The starting design is a 115-residue nanobody that sits against helices and neighbouring loops of its target, a MmcQ/YjbR family DNA-binding protein.

Target sequence: MTLFDRKTFDRVLGEWPGVRFVDQWDSHVAKVGDKVFAVLGEREDWRLVVKCSEESFEILTSLEGIAQAPYFAKRKWISIGDHSPLEQEELEHYVRRSYELVAAGLTKKLRGELGIVIDNAPRL

Starting nanobody: EVQLVESGGGLVQTGDSLRLSCAASGSISRVLVEAWFRQAPGKQRELVARVNKKADTKYADFAKVRFTISRDTAKQTVYLQMSSLRPEDTAVYYCAVLKRINIYWGQGTQVTVSS

Predicted structure:
């Protein structure tokens, strides 16, 4: 039972303010506001695509099963395969981090309307 | 939590070798990867080499011939053996570990290669 399971993905992410899901690109996409923050898709293996910080991008992409996401070549987005060494707690952290990074790019008005509160403490 | 201390940097000439050390203190449980990064002036920090807990290694293209990452588990120390150094290797070299969800960085050690 991991975030690579669609029902688990929806249950965990769906509790966060402003999150909605849509199926597109043969994938299951999570958005906050109108912005993508996570993509769950099956290719050769189940993959979870998320945005990460510049700092974490370099070390995470050095792990087996984690690479820069194909369609986000100029941005710090990573594709995490189901064979990566990240456990469920770590996967949930990085998906949550992606949500926070993307939500910080929304207008203050929209965040307020969606009930989003961003913690400014330093985190990966 | 873990603290990292790099050592072994300095001023050397083209063609010289250096061995960098990164000593870890504190708990190393759930460390997924140990790595060396470098940052030259005006450039972004870049991976040099990493070793995972299975002892598999990965190197950046510029490093895979001239540099070797190794680990001494008993001493909780990771090494970067650098040979055939060139002026373009001049940078601050950082040790890093990913422990659970946190990346820990050392303060860096300067390597300067004169022509």
């Amino acid at each position: 039972m991991t975030l690579f399971d669609r029902k688990t993905f929806d249950r965990v992410l769906g509790e966060w303010p402003g999150v909605r899901f849509v199926d597109q690109w043969d994938s299951h996409v999570a958005k906050v506001g109108d912005k993508v923050f996570a993509v769950l898709g099956e290719r050769e293996d189940w993959r979870l695509v998320v945005k990460c910080s510049e700092e974490s991008f370099e070390i995470l992409t050095s792990l087996e099963g984690i690479a820069q996401a194909p369609y986000f070549a100029k941005r710090k987005w990573i594709s995490i395969g189901d064979h990566s060494p990240l456990e469920q707690e770590e996967l949930e952290h990085y998906v949550r981090r992606s949500y926070e990074l993307v939500a910080a790019g929304l207008t203050k008005k929209l965040r307020g309307e969606l009930g989003i509160v961003i913690d400014n403490a330093p985190r990966l | 939590e873990v603290q990292l201390v790099e050592s072994g940097g300095g001023l050397v000439q083209t063609g010289d070798s250096l061995r960098l050390s990164c000593a870890a203190s504190g708990s190393i449980s759930r460390v997924l990867v140990e790595a060396w990064f470098r940052q030259a002036p005006g450039k972004q920090r870049e991976l040099v080499a990493r070793v995972n807990k299975k002892a598999d290694t990965k190197y950046a293209d510029f490093a895979k011939v001239r540099f070797t990452i190794s680990r001494d588990t008993a001493k909780q120390t990771v090494y970067l053996q650098m040979s055939s150094l060139r002026p373009e290797d001049t940078a601050v070299y950082y040790c890093a570990v990913l422990k659970r969800i946190n990346i820990y960085w050392g303060q860096g050690t300067q390597v300067t290669v004169s022509s």

Numbering runs sequentially along each chain, without an antibody scheme. All structures and binding effects here are computed predictions rather than measurements.

The binder's V33, F37, L98 and I103 gather around target I59, while binder R50 hydrogen-bonds to the backbone of target S62. Arginines in the CDR1 and CDR3 loops pair with target glutamates. Each mutant is made from, and compared with, the best design so far, called the parent.

Q: In CDR3, I103 rests against target E55, S56, I59 and L124. What does I103M do?

A: The mutant is predicted to bind worse and has no reliable modelled position on the target. Methionine is also hydrophobic, so isoleucine's branched shape may matter.

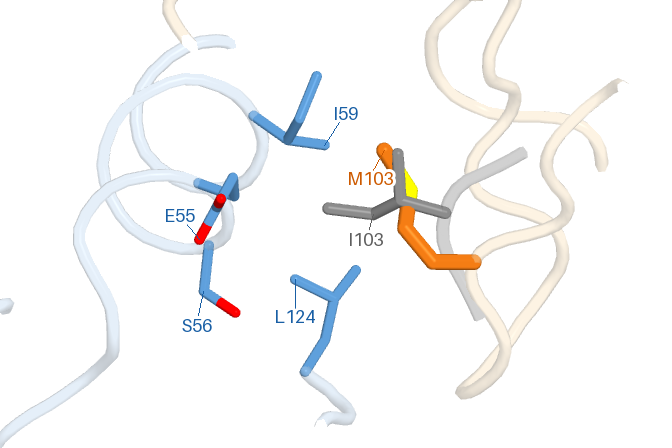
I103M beside target E55, S56, I59 and L124, with the old side chain gray, the new one orange and target residues blue. The close-ups each come from a single predicted structure, whose polar contacts are dashed; the discussion ignores those that don't recur across predictions.

Q: Binder A96 grazes target I59, and binder I101 lies against target E90 and H93. How do A96P and I101S fare together?

A: Predicted binding is worse, and the docking is uncertain. Proline may distort the base of CDR3, or serine may cover too little surface.

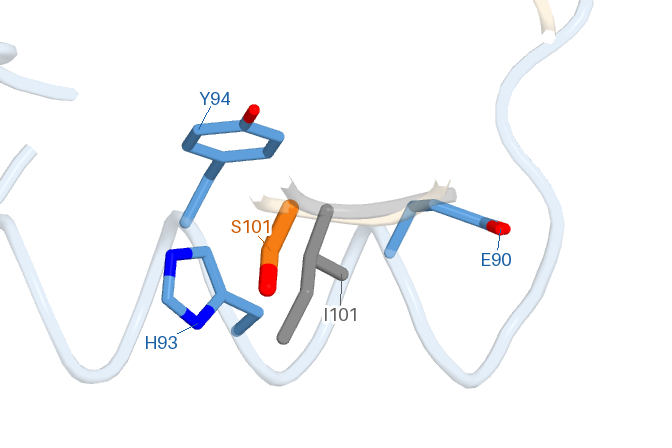
I101S with target E90, H93 and Y94.

Q: What about R100T, where the CDR3 arginine forms a salt bridge with target E89?

A: This mutant is predicted to bind worse. Losing the charge pair could contribute, but without a dependable model of the complex, a change in loop shape is also plausible.

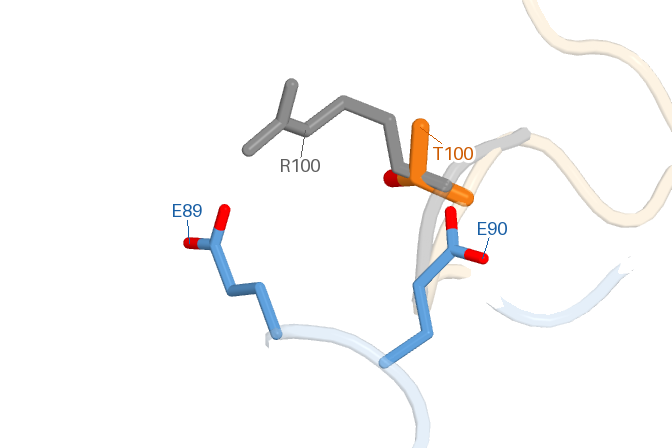
R100T near target E89 and E90.

Q: Binder N102, also in CDR3, only brushes target L124. What follows from N102Q?

A: Predicted binding is about the same, so the parent stays. Glutamine finds no lasting partner, suggesting that this side chain contributes little.

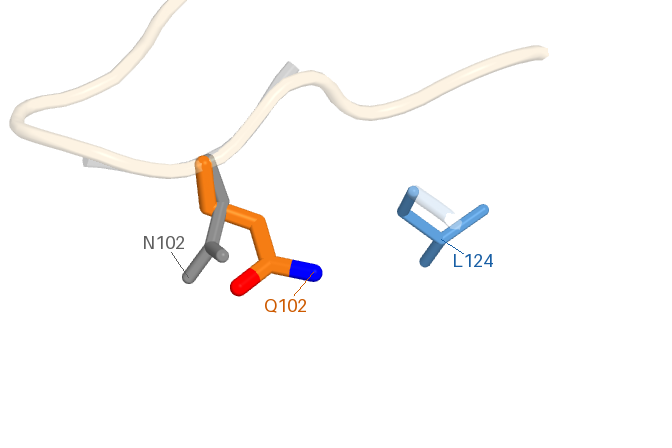
N102Q beside target L124.

Q: R30 in CDR1 forms salt bridges with target E87 and E90, and L98 in CDR3 touches target I59. What happens with R30Y plus L98N?

A: The pair is predicted to bind far worse and cannot be placed reliably. A polar asparagine probably suits the hydrophobic contact poorly, though this mutant cannot separate the swaps.

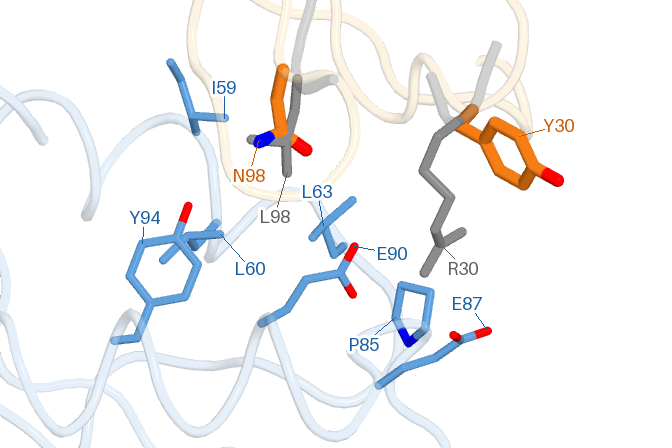
R30Y and L98N with target I59, L63, E87 and E90.

Q: Binder S29 has no stable target contact, unlike its salt-bridged neighbour R30. How does S29R with R30G compare?

A: There is little predicted change, and neither swap is kept. Neither new residue holds the target. Elsewhere, binder V33, F37 and L47 gain contacts while R50 and I103 lose some, so the changes may balance out.

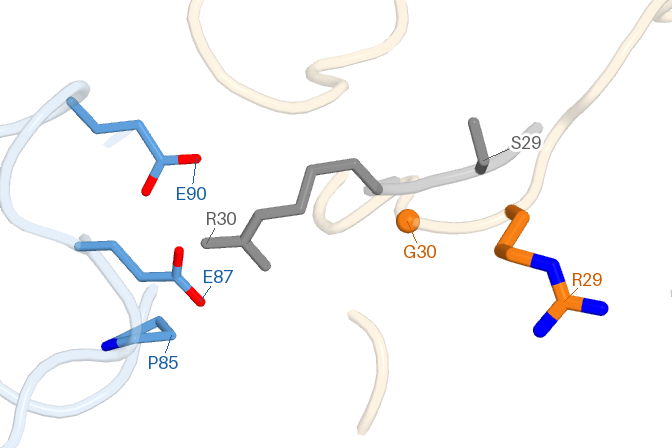
S29R and R30G with target P85, E87 and E90.

Q: And R30F alone, replacing the partner of target E87 and E90 with an aromatic ring?

A: Predicted binding stays roughly level, and the parent remains. The ring makes no steady contact, and the nanobody shifts. Binder R100 loses its salt bridge and R50 its hydrogen bond, but new packing against target E55, E58 and S62 may compensate.

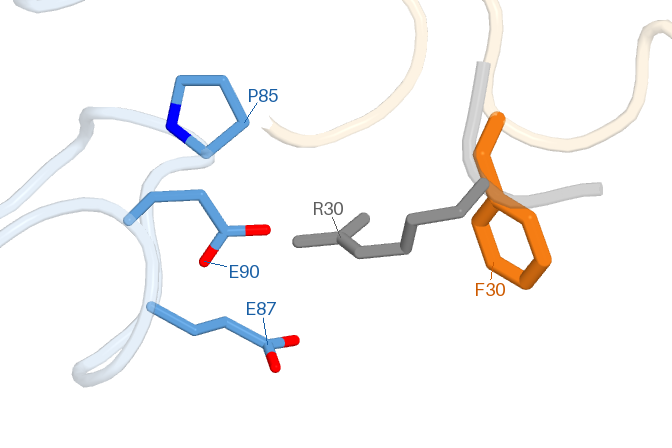
R30F near target P85, E87 and E90.

Q: What does L98Q do to the binder, replacing the leucine against target I59?

A: It is predicted to bind far worse, with no trustworthy placement. Glutamine is near leucine in size but polar, which suggests that this spot needs hydrophobic packing.

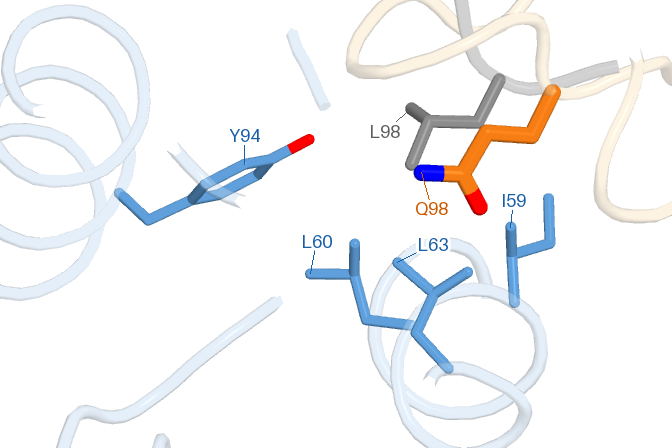
L98Q with target I59, L60, L63 and Y94.

Q: Binder L98 and I103 both meet target I59. What comes of L98F with I103L?

A: Binding is predicted to be worse, and the arrangement is uncertain. Both residues remain hydrophobic, so size or shape probably matters at one or both positions.

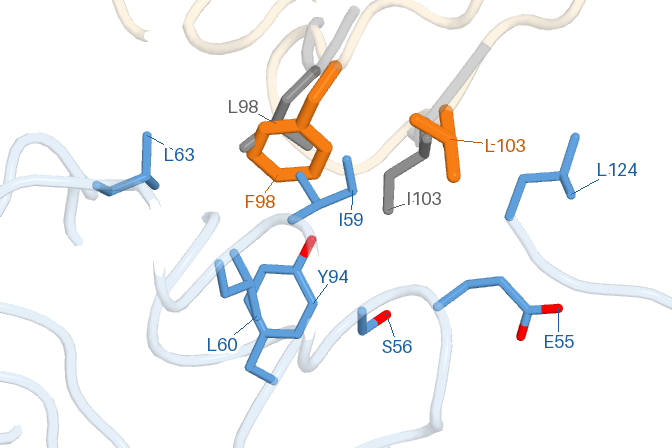
L98F and I103L with target E55, S56, I59 and L63.

Q: How does I103Y fare, in place of the isoleucine touching target E55, S56, I59 and L124?

A: It is predicted to bind worse and docks unconvincingly. As with methionine, a longer side chain may fit less neatly than compact isoleucine.

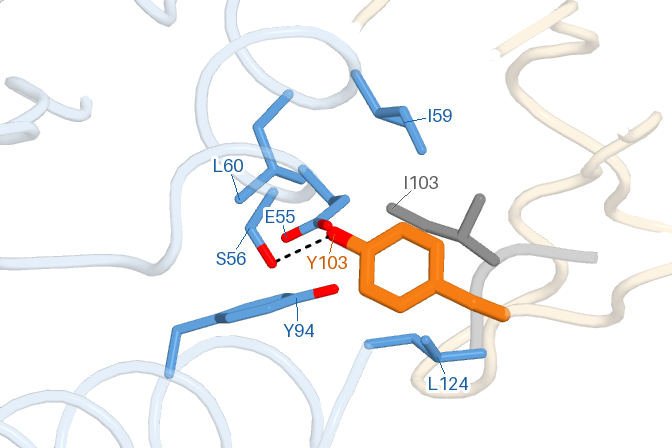
I103Y beside target E55, S56, I59 and L124.

Q: In CDR2, K53 has no consistent contact with the target. What does K53Y do?

A: The mutant is predicted to bind better and becomes the parent. Tyrosine lies against target L63, E64 and P85 and hydrogen-bonds to E64, plausibly extending the interface onto these loops. Binder N52 replaces R50 in bonding to the backbone of target S62, and binder K54 now touches target E64.

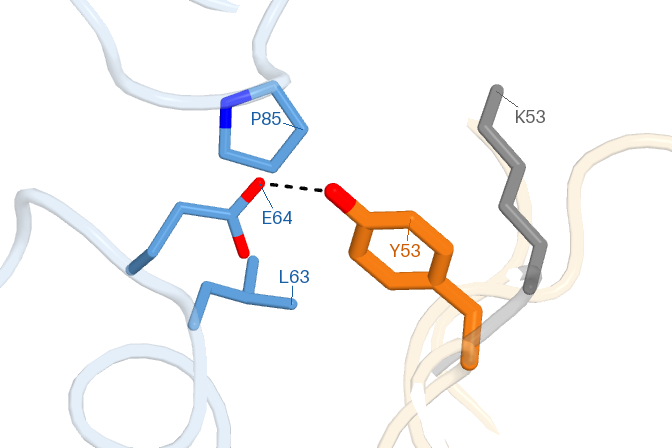
K53Y with target L63, E64 and P85.

Q: In this parent, binder R30 bonds to the backbone of target P85 besides pairing with E87 and E90. What about R30I?

A: Predicted binding is worse. Isoleucine keeps none of those contacts. Since the earlier parent tolerates glycine or phenylalanine here, the cost may depend on the parent or on isoleucine itself.

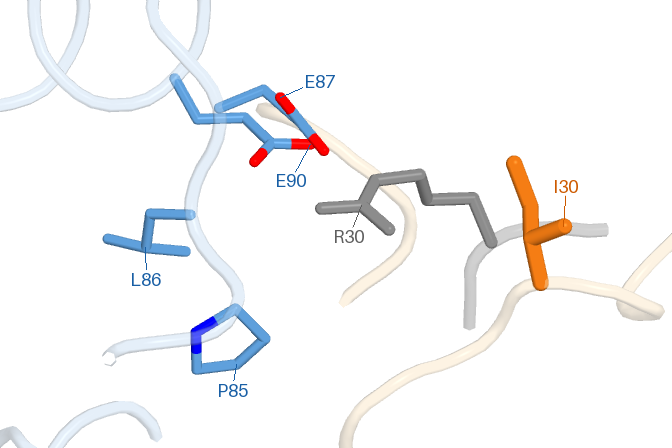
R30I near target P85, L86, E87 and E90.

Q: Binder Y53 touches target L63, E64 and P85, with a hydrogen bond to E64. What is the effect of Y53F?

A: This mutant is predicted to bind worse. The ring still meets target L63 and P85, but both it and binder K54 lose contact with target E64. Only the hydroxyl is removed, so its hydrogen bond probably matters.

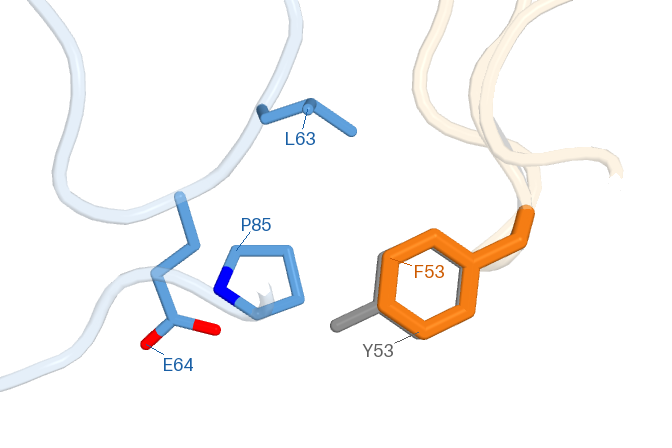
Y53F with target L63, E64 and P85.

Q: L32 in CDR1 leans on target L63, and binder R100 pairs with target E89. How do L32I and R100G fare?

A: Together they give far worse predicted binding and no dependable placement. Moving the branch point at binder position 32 may spoil its packing, though neither swap is tested alone.

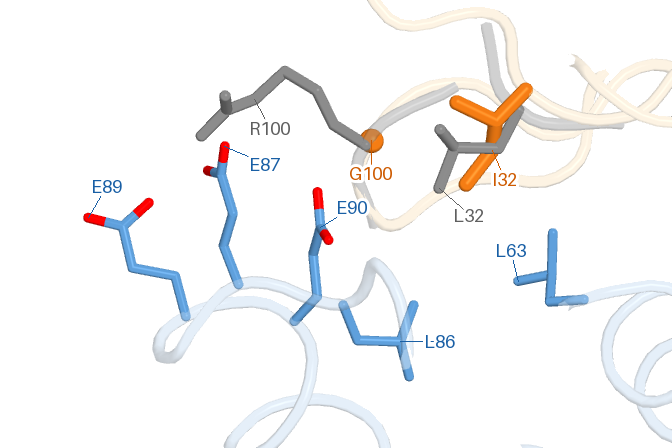
L32I and R100G with target L63, E89 and E90.

Q: Binder L32 and Y53 both contact target L63. What happens with L32V plus Y53F?

A: The mutant is predicted to bind far worse, and its position is unresolved. The drop exceeds that of Y53F alone, suggesting that valine adds a cost, perhaps by falling short of target L63.

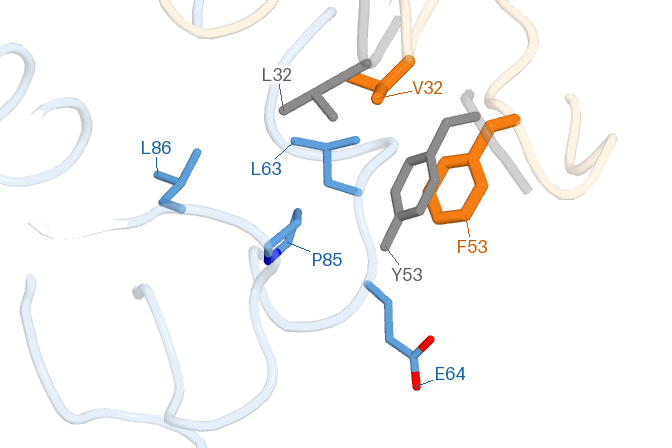
L32V and Y53F with target L63, E64, P85 and L86.

Q: Binder R100 pairs with target E89, while binder I101 touches target E90 and H93, bonding to H93 through its own backbone. What about R100G with I101V?

A: This pair is predicted to bind better, and both swaps join K53Y in the parent. Glycine gives up the salt bridge and skims target E90 and Y94, while valine rests against E90, H93 and Y94. Smaller residues may let CDR3 settle against this helix, though neither swap can take sole credit. The result also points to L32I as the likelier problem in the earlier R100G mutant.

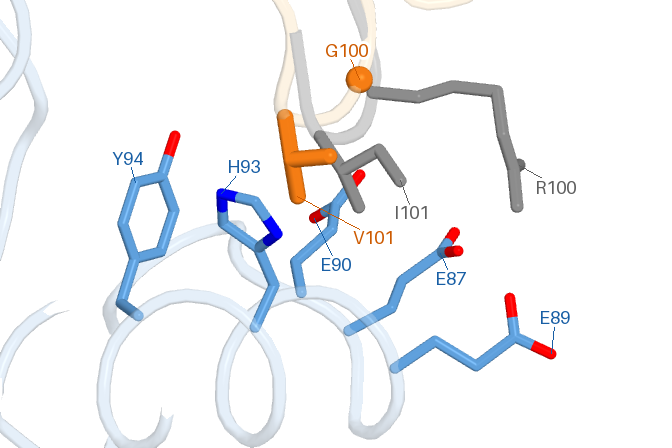
R100G and I101V with target E89, E90, H93 and Y94.

Q: R50 in CDR2 now forms a salt bridge with target E58, hydrogen-bonds to E58 and T61, and touches S62. What does R50Y do?

A: Predicted binding is far worse. Tyrosine retains only the packing against target S62, and binder L47 and W105 lose contacts with target E58 and E55, respectively. The rigid ring may crowd the helix.

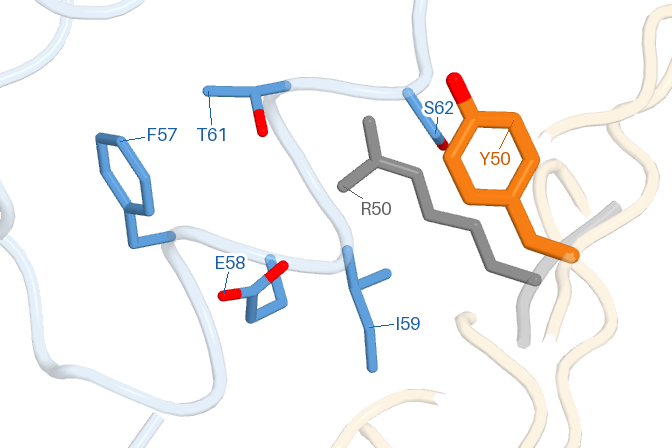
R50Y beside target E58, T61 and S62.

Q: And R50T, replacing the same arginine against target E58, T61 and S62?

A: It is predicted to bind better and is kept. Threonine touches and hydrogen-bonds to target S62, and binder K58 takes over the salt bridge with target E58, although binder K54 lets go of target E64. A small polar residue may leave room for its neighbours to engage the helix.

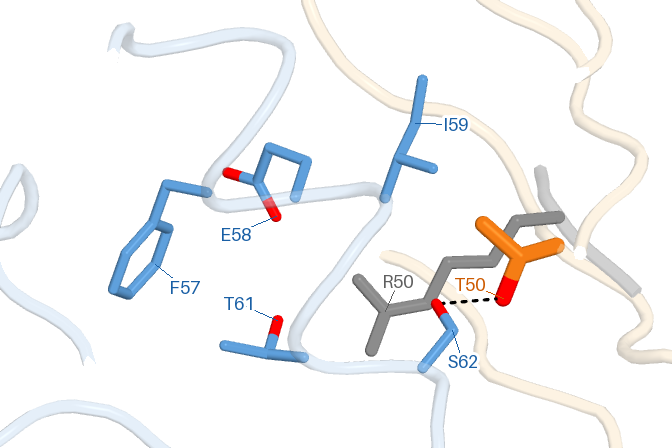
R50T beside target E58, T61 and S62.

The best design overall carries R50T, K53Y, R100G and I101V. It is predicted to bind far better than the start, with a confidently modelled interface.

Final nanobody: EVQLVESGGGLVQTGDSLRLSCAASGSISRVLVEAWFRQAPGKQRELVATVNYKADTKYADFAKVRFTISRDTAKQTVYLQMSSLRPEDTAVYYCAVLKGVNIYWGQGTQVTVSS

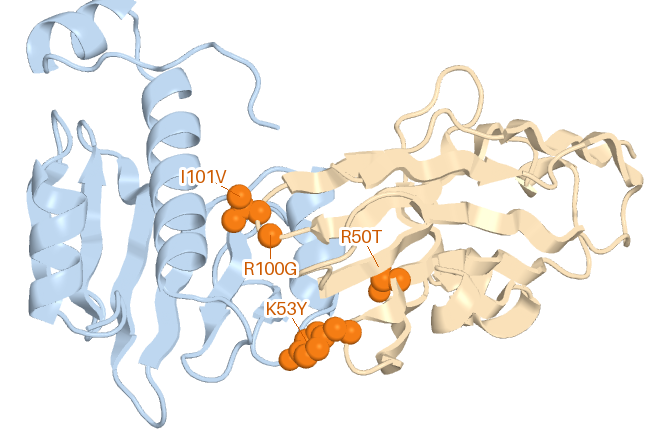
The final complex, with the target pale blue, the binder pale orange and side chains that differ from the start as orange spheres.

The predictions favor a closely fitted hydrophobic centre over target I59 and L63, supplied by binder L32, V33, F37, L98 and I103. Around it, they favor tyrosine at binder position 53, with its hydroxyl reaching target E64, and a small polar threonine at 50, facing target S62. In CDR3, compact G100 and V101 together suit target E90, H93 and Y94. Binder R30 and K58 supply positive charges for target glutamates, though not every salt bridge needs preserving.

In the binder, the predictions argue against polar residues at 98, longer side chains at 103, a bulky ring at 50 and loss of the hydroxyl at 53. Replacing L32 also looks costly, although that evidence comes only from paired swaps.